A nanobody against a Bacillus ArpU family transcriptional regulator

Target sequence: MKGDDKNHEIRFKQIERTLKYALDNDQRQIIELKYFGSEKVKDSYVYNELMIRRDSFYENKKIAIRLIATALGII

Starting nanobody: QVQLQESGGGLVQAGGSLRLSCAASGNIFSDNTMGWYRQAPGKEREFVASISSGGSTDYADSVKGRFTISRDNAKNTVYLQMNSLKPEDTAVYYCAVSGFRGLFGVKVKRYWGQGTQVTVSS

This is the structural model for those sequences.
Amino acid sequence: MKGDDKNHEIRFKQIERTLKYALDNDQRQIIELKYFGSEKVKDSYVYNELMIRRDSFYENKKIAIRLIATALGII
Amino acid sequence: QVQLQESGGGLVQAGGSLRLSCAASGNIFSDNTMGWYRQAPGKEREFVASISSGGSTDYADSVKGRFTISRDNAKNTVYLQMNSLKPEDTAVYYCAVSGFRGLFGVKVKRYWGQGTQVTVSS
Repeated sequence: MKGDDKNHEIRFKQIERTLKYALDNDQRQIIELKYFGSEKVKDSYVYNELMIRRDSFYENKKIAIRLIATALGII
Repeated sequence: QVQLQESGGGLVQAGGSLRLSCAASGNIFSDNTMGWYRQAPGKEREFVASISSGGSTDYADSVKGRFTISRDNAKNTVYLQMNSLKPEDTAVYYCAVSGFRGLFGVKVKRYWGQGTQVTVSS
């Protein structure tokens, strides 16, 4: 249990640092609210709740996904 | 409990200027976005402008170049400087704040003010 908790904490910190470092604030919030919550949510819920203009949301979502893939070495 | 208090609305001639203020009180996540929406009679509420706690801004196309959003993080207050006002800017303007806590266990909370009337006469 302590080893598992420590490994999960290390993984959370690594992911948190990657998102924070690779993305600006809007991009990070989009990714975290869209993908990291306990429930699947619509894009409209995300841009309404985060108070992001719809066009800005889609532009930033695409940029954020590419930045994450690059930062994590997937592409 | 978060409360938002708008001020600065009123009646102004076309071409004039107004500055709206909105002070937030209560516990808000430090990572937050403040902004303005407006609603004219018979229309849906629409986005006007927003500013993140880090200072990143966004504007509706209809107000770009005329409106400027700014914030004072120490006072938890957001401002909307509205220049070159037009009759079509007539609406109730609502302050909104979206607080965000990130990562695993993500939460967002959005709060609304009661609104302030802006009327632009020709």

The site is mostly helical. It includes the target's Glu16, a stretch from Asn25 to Gly37, and another from Tyr45 to Arg53. The nanobody meets it with CDR3, helped by CDR1, CDR2 and framework residues. Numbering is sequential along each chain, without an antibody scheme.

All structures and binding effects here are computed, and none has been tested experimentally. Each round makes substitutions in the template, the best binder so far.

Asp31, in the binder's CDR1, forms a salt bridge with target Arg28 and hydrogen bonds with Asn25 and Gln29. If you try D31E, what predicted outcome would you anticipate?

An improvement, and this variant becomes the template. Glu31 keeps Arg28 and Gln29 but releases Asn25, while binder Thr33 and Ser50 settle against target Met51. The longer acid may hold its partners while letting the nanobody sit more comfortably.

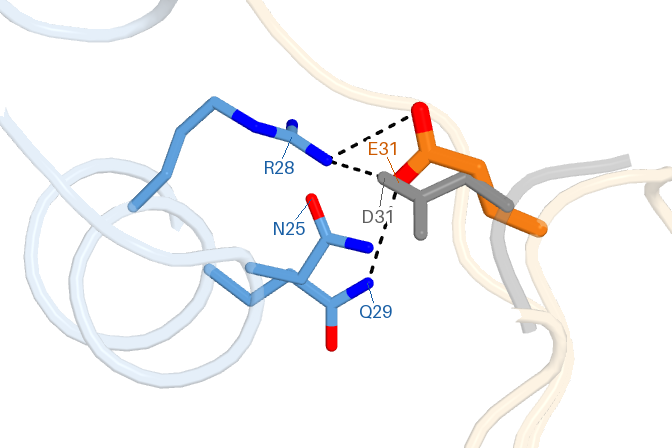
D31E beside target Asn25, Arg28 and Gln29, with the old side chain gray, the new one orange and target residues blue. In every panel, a dashed line is a polar contact in that particular model; some don't hold up in repeat predictions, and the text doesn't count them.

The binder's Phe104, in CDR3, rests against target Phe12 and Phe36. Is the F104L variant predicted to bind less well than the template?

Yes, far less well. Leu104 touches target Glu16 and Phe36 and hydrogen-bonds to Glu32 through its backbone, but loses Phe12. Binder Glu31 also loses its salt bridge. An aromatic ring probably spans this patch better.

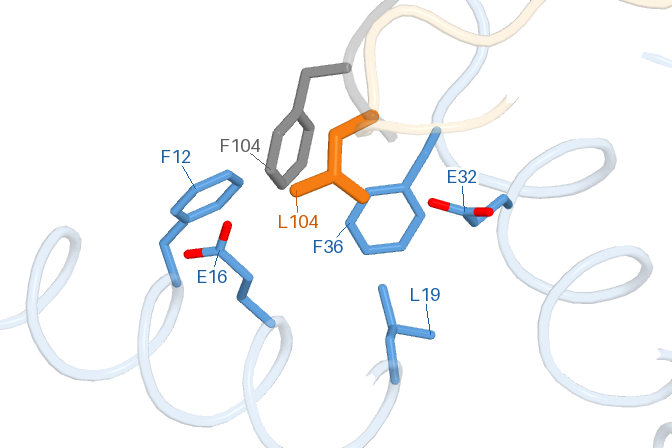
F104L with target Phe12, Glu16, Leu19, Glu32 and Phe36.

Binder Ala96 lies against target Met51. Binder Arg110 touches target Asn48, Glu49 and Met51, hydrogen-bonding to the Asn48 backbone and pairing with the Glu49 charge. Is the modelled interaction likely to be reinforced by A96G/R110L?

No, likely undermined. Gly96 hardly reaches Met51, and Leu110 retains Glu49 and Met51 without the polar bonds. Binder Thr33 and Ser50 also stop packing against Met51. Thinner cover of that methionine may matter, but this round cannot separate the substitutions.

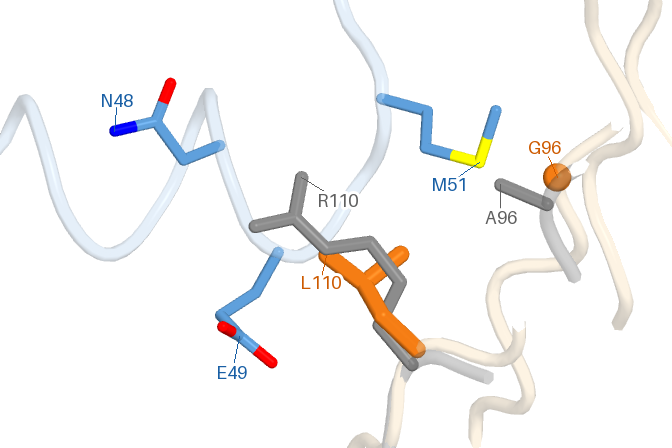
A96G/R110L with target Asn48, Glu49 and Met51.

Binder Val106, in CDR3, sits on target Glu32 and Leu33. Is predicted binding better after V106I, or not?

It is much worse. Ile106 touches the same residues, while binder Glu31 trades its side-chain bond to target Gln29 for a backbone one. The contacts hardly explain so large a drop, though the extra methyl may disturb a close fit.

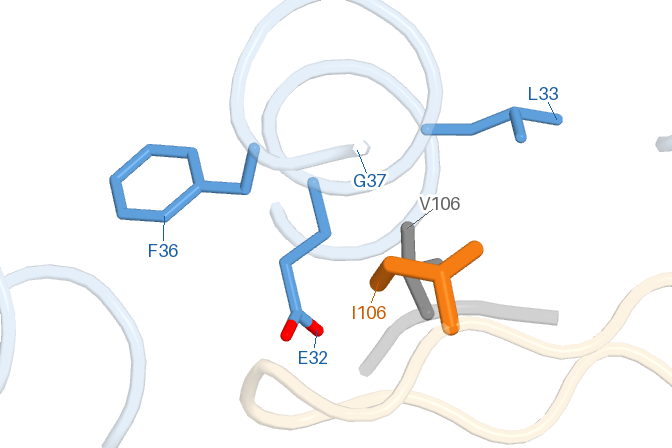
V106I with target Glu32, Leu33, Phe36 and Gly37.

Binder Val97 only grazes target Met51. How would you characterise the computed effect of V97H?

Unfavourable: binding suffers. His97 is just as peripheral, but its neighbour Ser98 loses its hold on target Met51 and the Glu49 backbone. The larger ring may displace the base of CDR3.

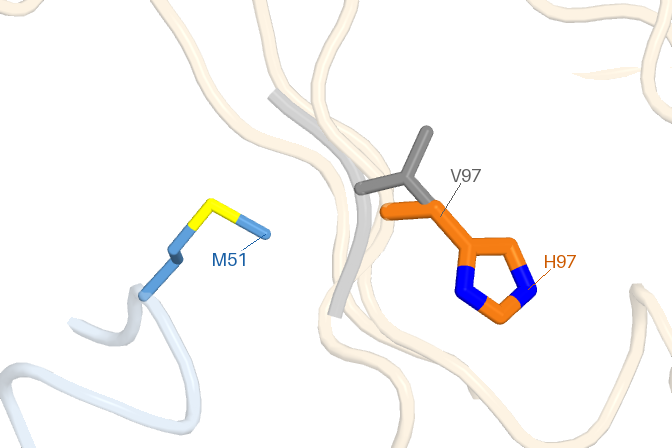
V97H near target Met51.

Binder Ser98 hydrogen-bonds to the backbone of target Glu49 and touches Met51. What would you expect the model to show for S98A?

A decline in binding. Ala98 touches target Leu50 instead, and binder Glu31 loses its salt bridge to target Arg28. Without a hydroxyl, position 98 cannot make the same hydrogen bond, which probably helps position the loop.

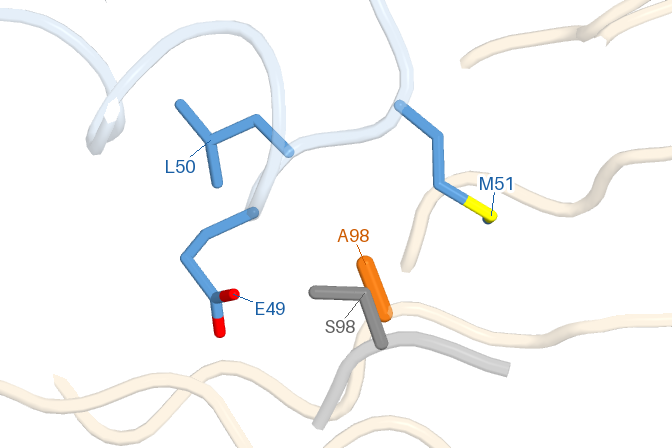
S98A with target Glu49, Leu50 and Met51.

The template's Ala96 still presses its methyl against target Met51. Does the A96K variant bind less well in the prediction?

Yes, by a wide margin, and no reliable bound arrangement emerges. A long, charged lysine probably cannot fit this small hydrophobic space.

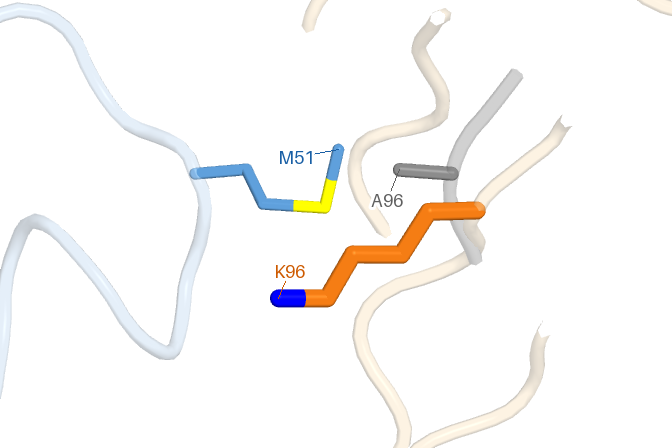
A96K near target Met51.

Binder Ser98 lies against target Met51 and bonds to the Glu49 backbone. Is S98Y expected to reinforce the interaction?

No, it is expected to undermine it severely, and the model cannot place the binder with confidence. Tyrosine has a hydroxyl, but carries it on a ring that is probably too large here.

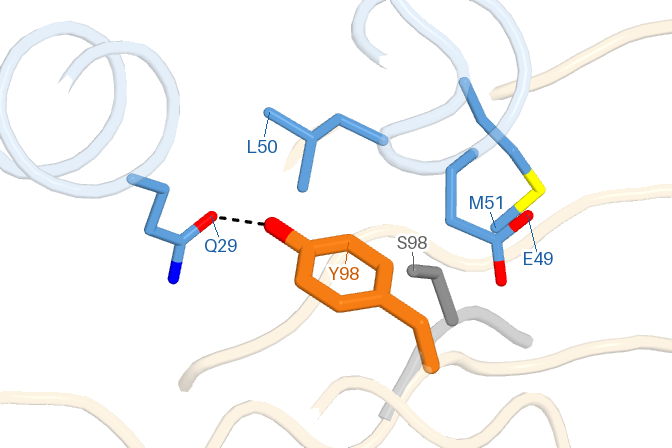
S98Y with target Gln29, Glu49, Leu50 and Met51.

S98R replaces the same serine, with its links to target Glu49 and Met51. Is computed binding better afterwards, or not?

It is far worse. Arg98 forms a salt bridge with target Asp26 and hydrogen bonds with Gln29 and the Leu50 backbone. However, the serine's contacts disappear, and binder Thr33 and Ser50 leave target Met51. The new bonds apparently do not repay the disruption from a long side chain.

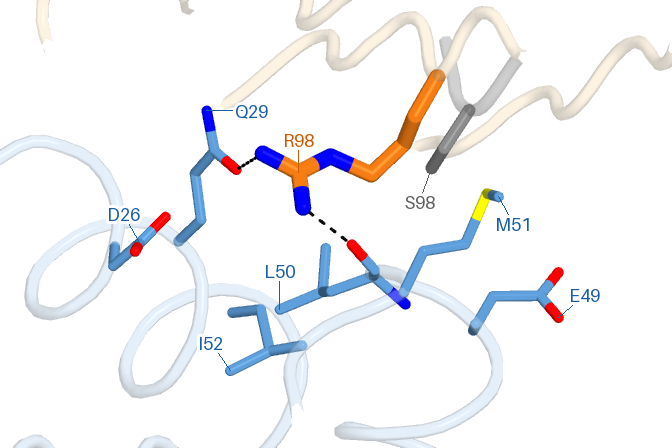
S98R with target Asp26, Gln29, Glu49, Leu50, Met51 and Ile52.

Binder Arg110 stretches across target Asn48, Glu49 and Met51, with a salt bridge to Glu49. How would you describe the predicted effect of R110T?

Strongly unfavourable, with no dependable pose. Threonine may be too short to cover this surface. Lost charge is unlikely to be the whole reason, since the earlier variant carrying Leu110 still docks.

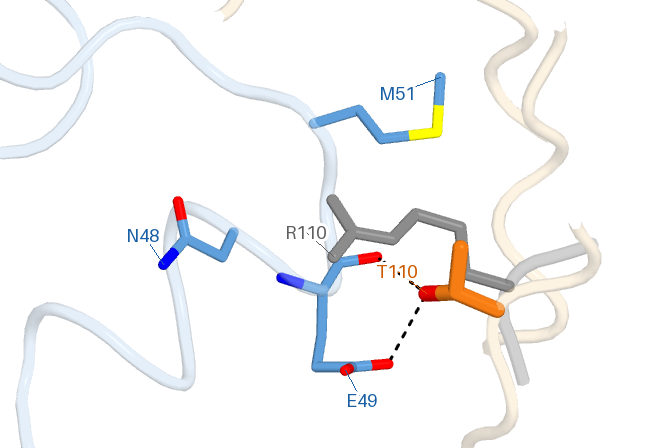
R110T with target Asn48, Glu49 and Met51.

In CDR3, binder Phe100 lies on target Gln29 and Leu50, while binder Gly102 just brushes target Glu32. If you try F100L/G102A, what computed outcome would you anticipate?

A steep decline, leaving the binder's placement uncertain. Leucine may cover less surface than the ring, or alanine may strain a turn that suits glycine. Neither substitution is tested alone.

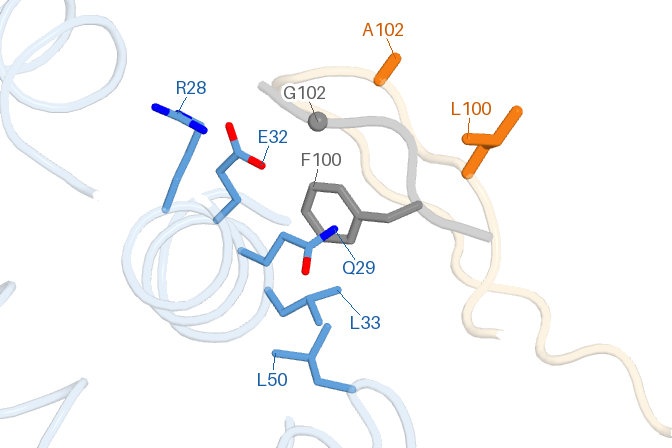
F100L/G102A with target Arg28, Gln29, Glu32, Leu33 and Leu50.

R110M replaces the binder arginine that pairs with target Glu49 and touches Asn48 and Met51. Is this variant modelled to bind less well than the template?

Yes, much less well, and no convincing complex forms. Methionine has length and hydrophobicity, so these alone seem insufficient. There are no trustworthy contacts to explain why.

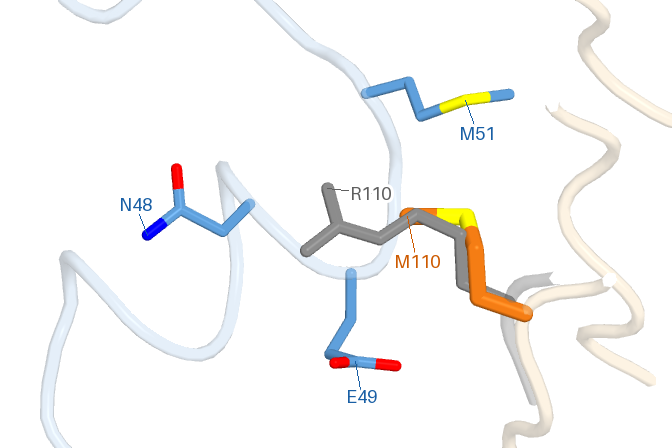
R110M with target Asn48, Glu49 and Met51.

Binder Phe104 contacts target Phe12 and Phe36, and binder Arg110 holds target Asn48, Glu49 and Met51. Is the predicted interaction likely to be reinforced by F104Y/R110L?

Yes, likely reinforced, and both substitutions enter the template. Tyr104 stays on target Phe12 and hydrogen-bonds to Glu16, while binder Val106 picks up target Phe36. Leu110 rests on Glu49 and Met51. Keeping a ring and adding a hydroxyl plausibly helps, but neither substitution can be credited alone. The arginine's salt bridge appears dispensable in this combination.

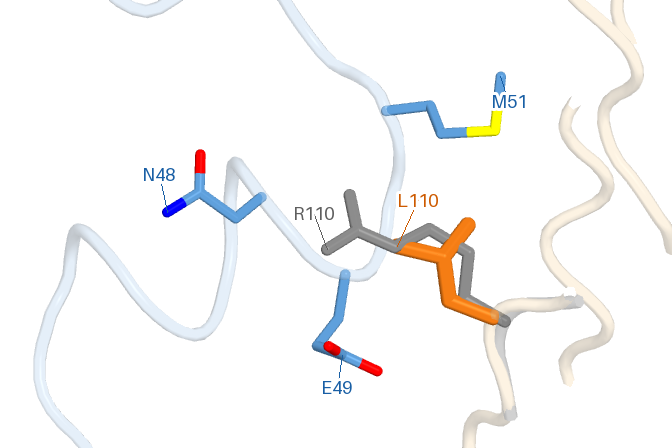
R110L with target Asn48, Glu49 and Met51.

Binder Val108, in CDR3, nestles against target Leu33 and Glu49. Is binding expected to be better after V108I, or not?

It is expected to be far worse, with no well-defined pose. As at position 106, a valine's space may be too tight for another methyl.

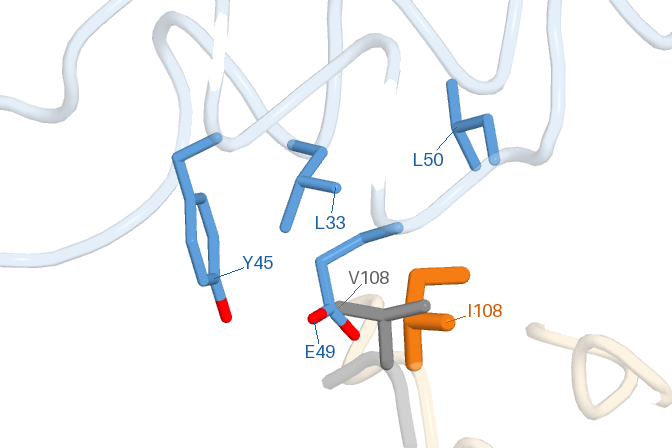
V108I with target Leu33, Tyr45, Glu49 and Leu50.

Binder Asp58, in CDR2, forms a salt bridge with target Arg53. Binder Ser98 bonds to the target's Glu49 backbone and now touches both Leu50 and Met51. How would you characterise the modelled effect of D58Y/S98F?

Very unfavourable, and the docking becomes unreliable. The pair removes an acid and puts bulk where tyrosine and arginine already fare badly. Phe98 could account for the loss, so the effect of Tyr58 remains unknown.

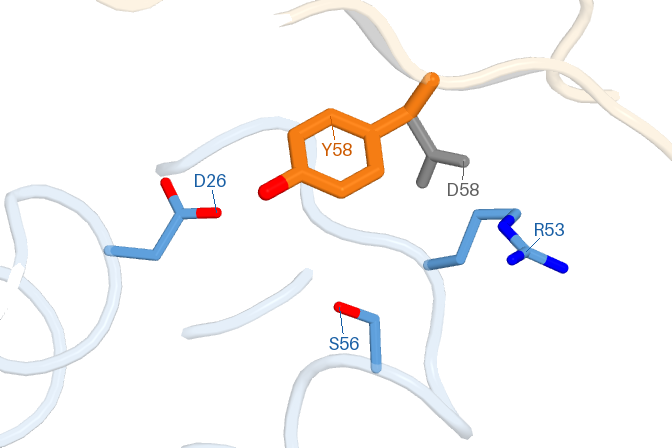
D58Y laid onto the earlier design's pose, with target Asp26, Arg53 and Ser56.

Binder Gly99, in CDR3, has no consistent contact with the target. What outcome would you expect the prediction to give for G99N?

An improvement, and the substitution is kept. Asn99 has no lasting target contact either. Binder Val108 gains target Tyr45, the backbone of binder Leu110 hydrogen-bonds to target Glu49, and binder Ser98 leaves target Leu50. The benefit is presumably indirect, perhaps through a less flexible loop.

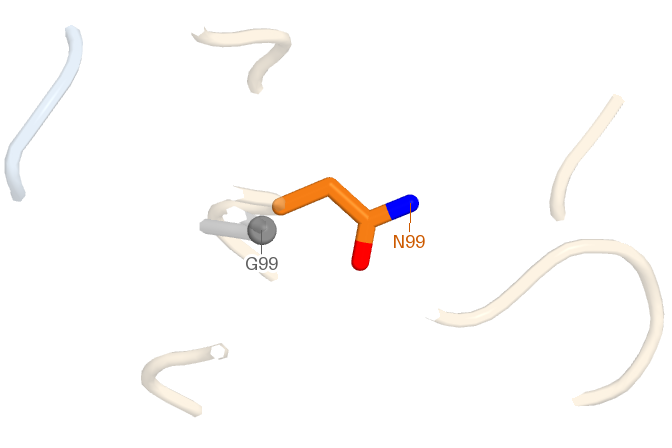
G99N, with no target residue close enough to be drawn.

The best design overall carries D31E/G99N/F104Y/R110L. It is predicted to bind far better than the starting nanobody, with a confidently modelled interface.

Final nanobody: QVQLQESGGGLVQAGGSLRLSCAASGNIFSENTMGWYRQAPGKEREFVASISSGGSTDYADSVKGRFTISRDNAKNTVYLQMNSLKPEDTAVYYCAVSNFRGLYGVKVKLYWGQGTQVTVSS

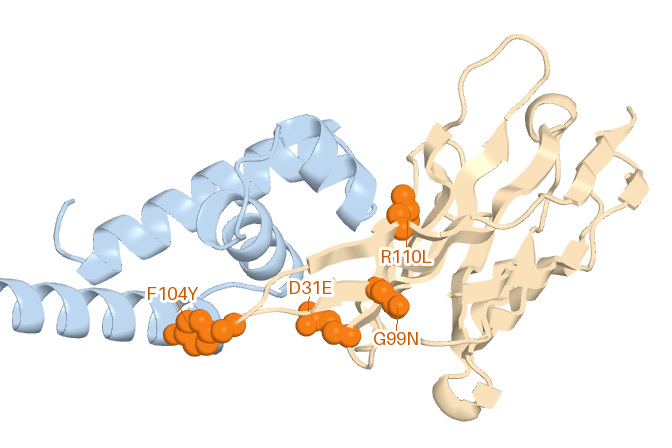
The whole final complex, with the target pale blue, the binder pale orange and side chains that differ from the start as orange spheres.

The predictions favour a binder that fits closely around target Met51, using Tyr37, Ala96, Ser98 and Leu110. Position 96 seems to need a small side chain, and position 98 a small hydroxyl that reaches the target's Glu49 backbone. Position 110 accepts arginine, or leucine alongside Tyr104, but fares badly with threonine or methionine.

Along the target's helices, the modelled interface rests on binder Phe100 against Gln29 and Leu50, Leu103 against Glu32 and Phe36, and valines at 106 and 108 around Leu33. Position 104 favours an aromatic ring, with tyrosine able to bond to target Glu16. Acids meet the target's arginines: Glu31 pairs with Arg28, and Asp58 with Arg53, which also lies against binder Phe47. Asparagine is preferred to glycine at 99, apparently for the loop's shape.

The predictions argue against large side chains at 96 and 98, even when they offer new bonds, and against histidine at 97, leucine at 104 and isoleucine at 106 or 108.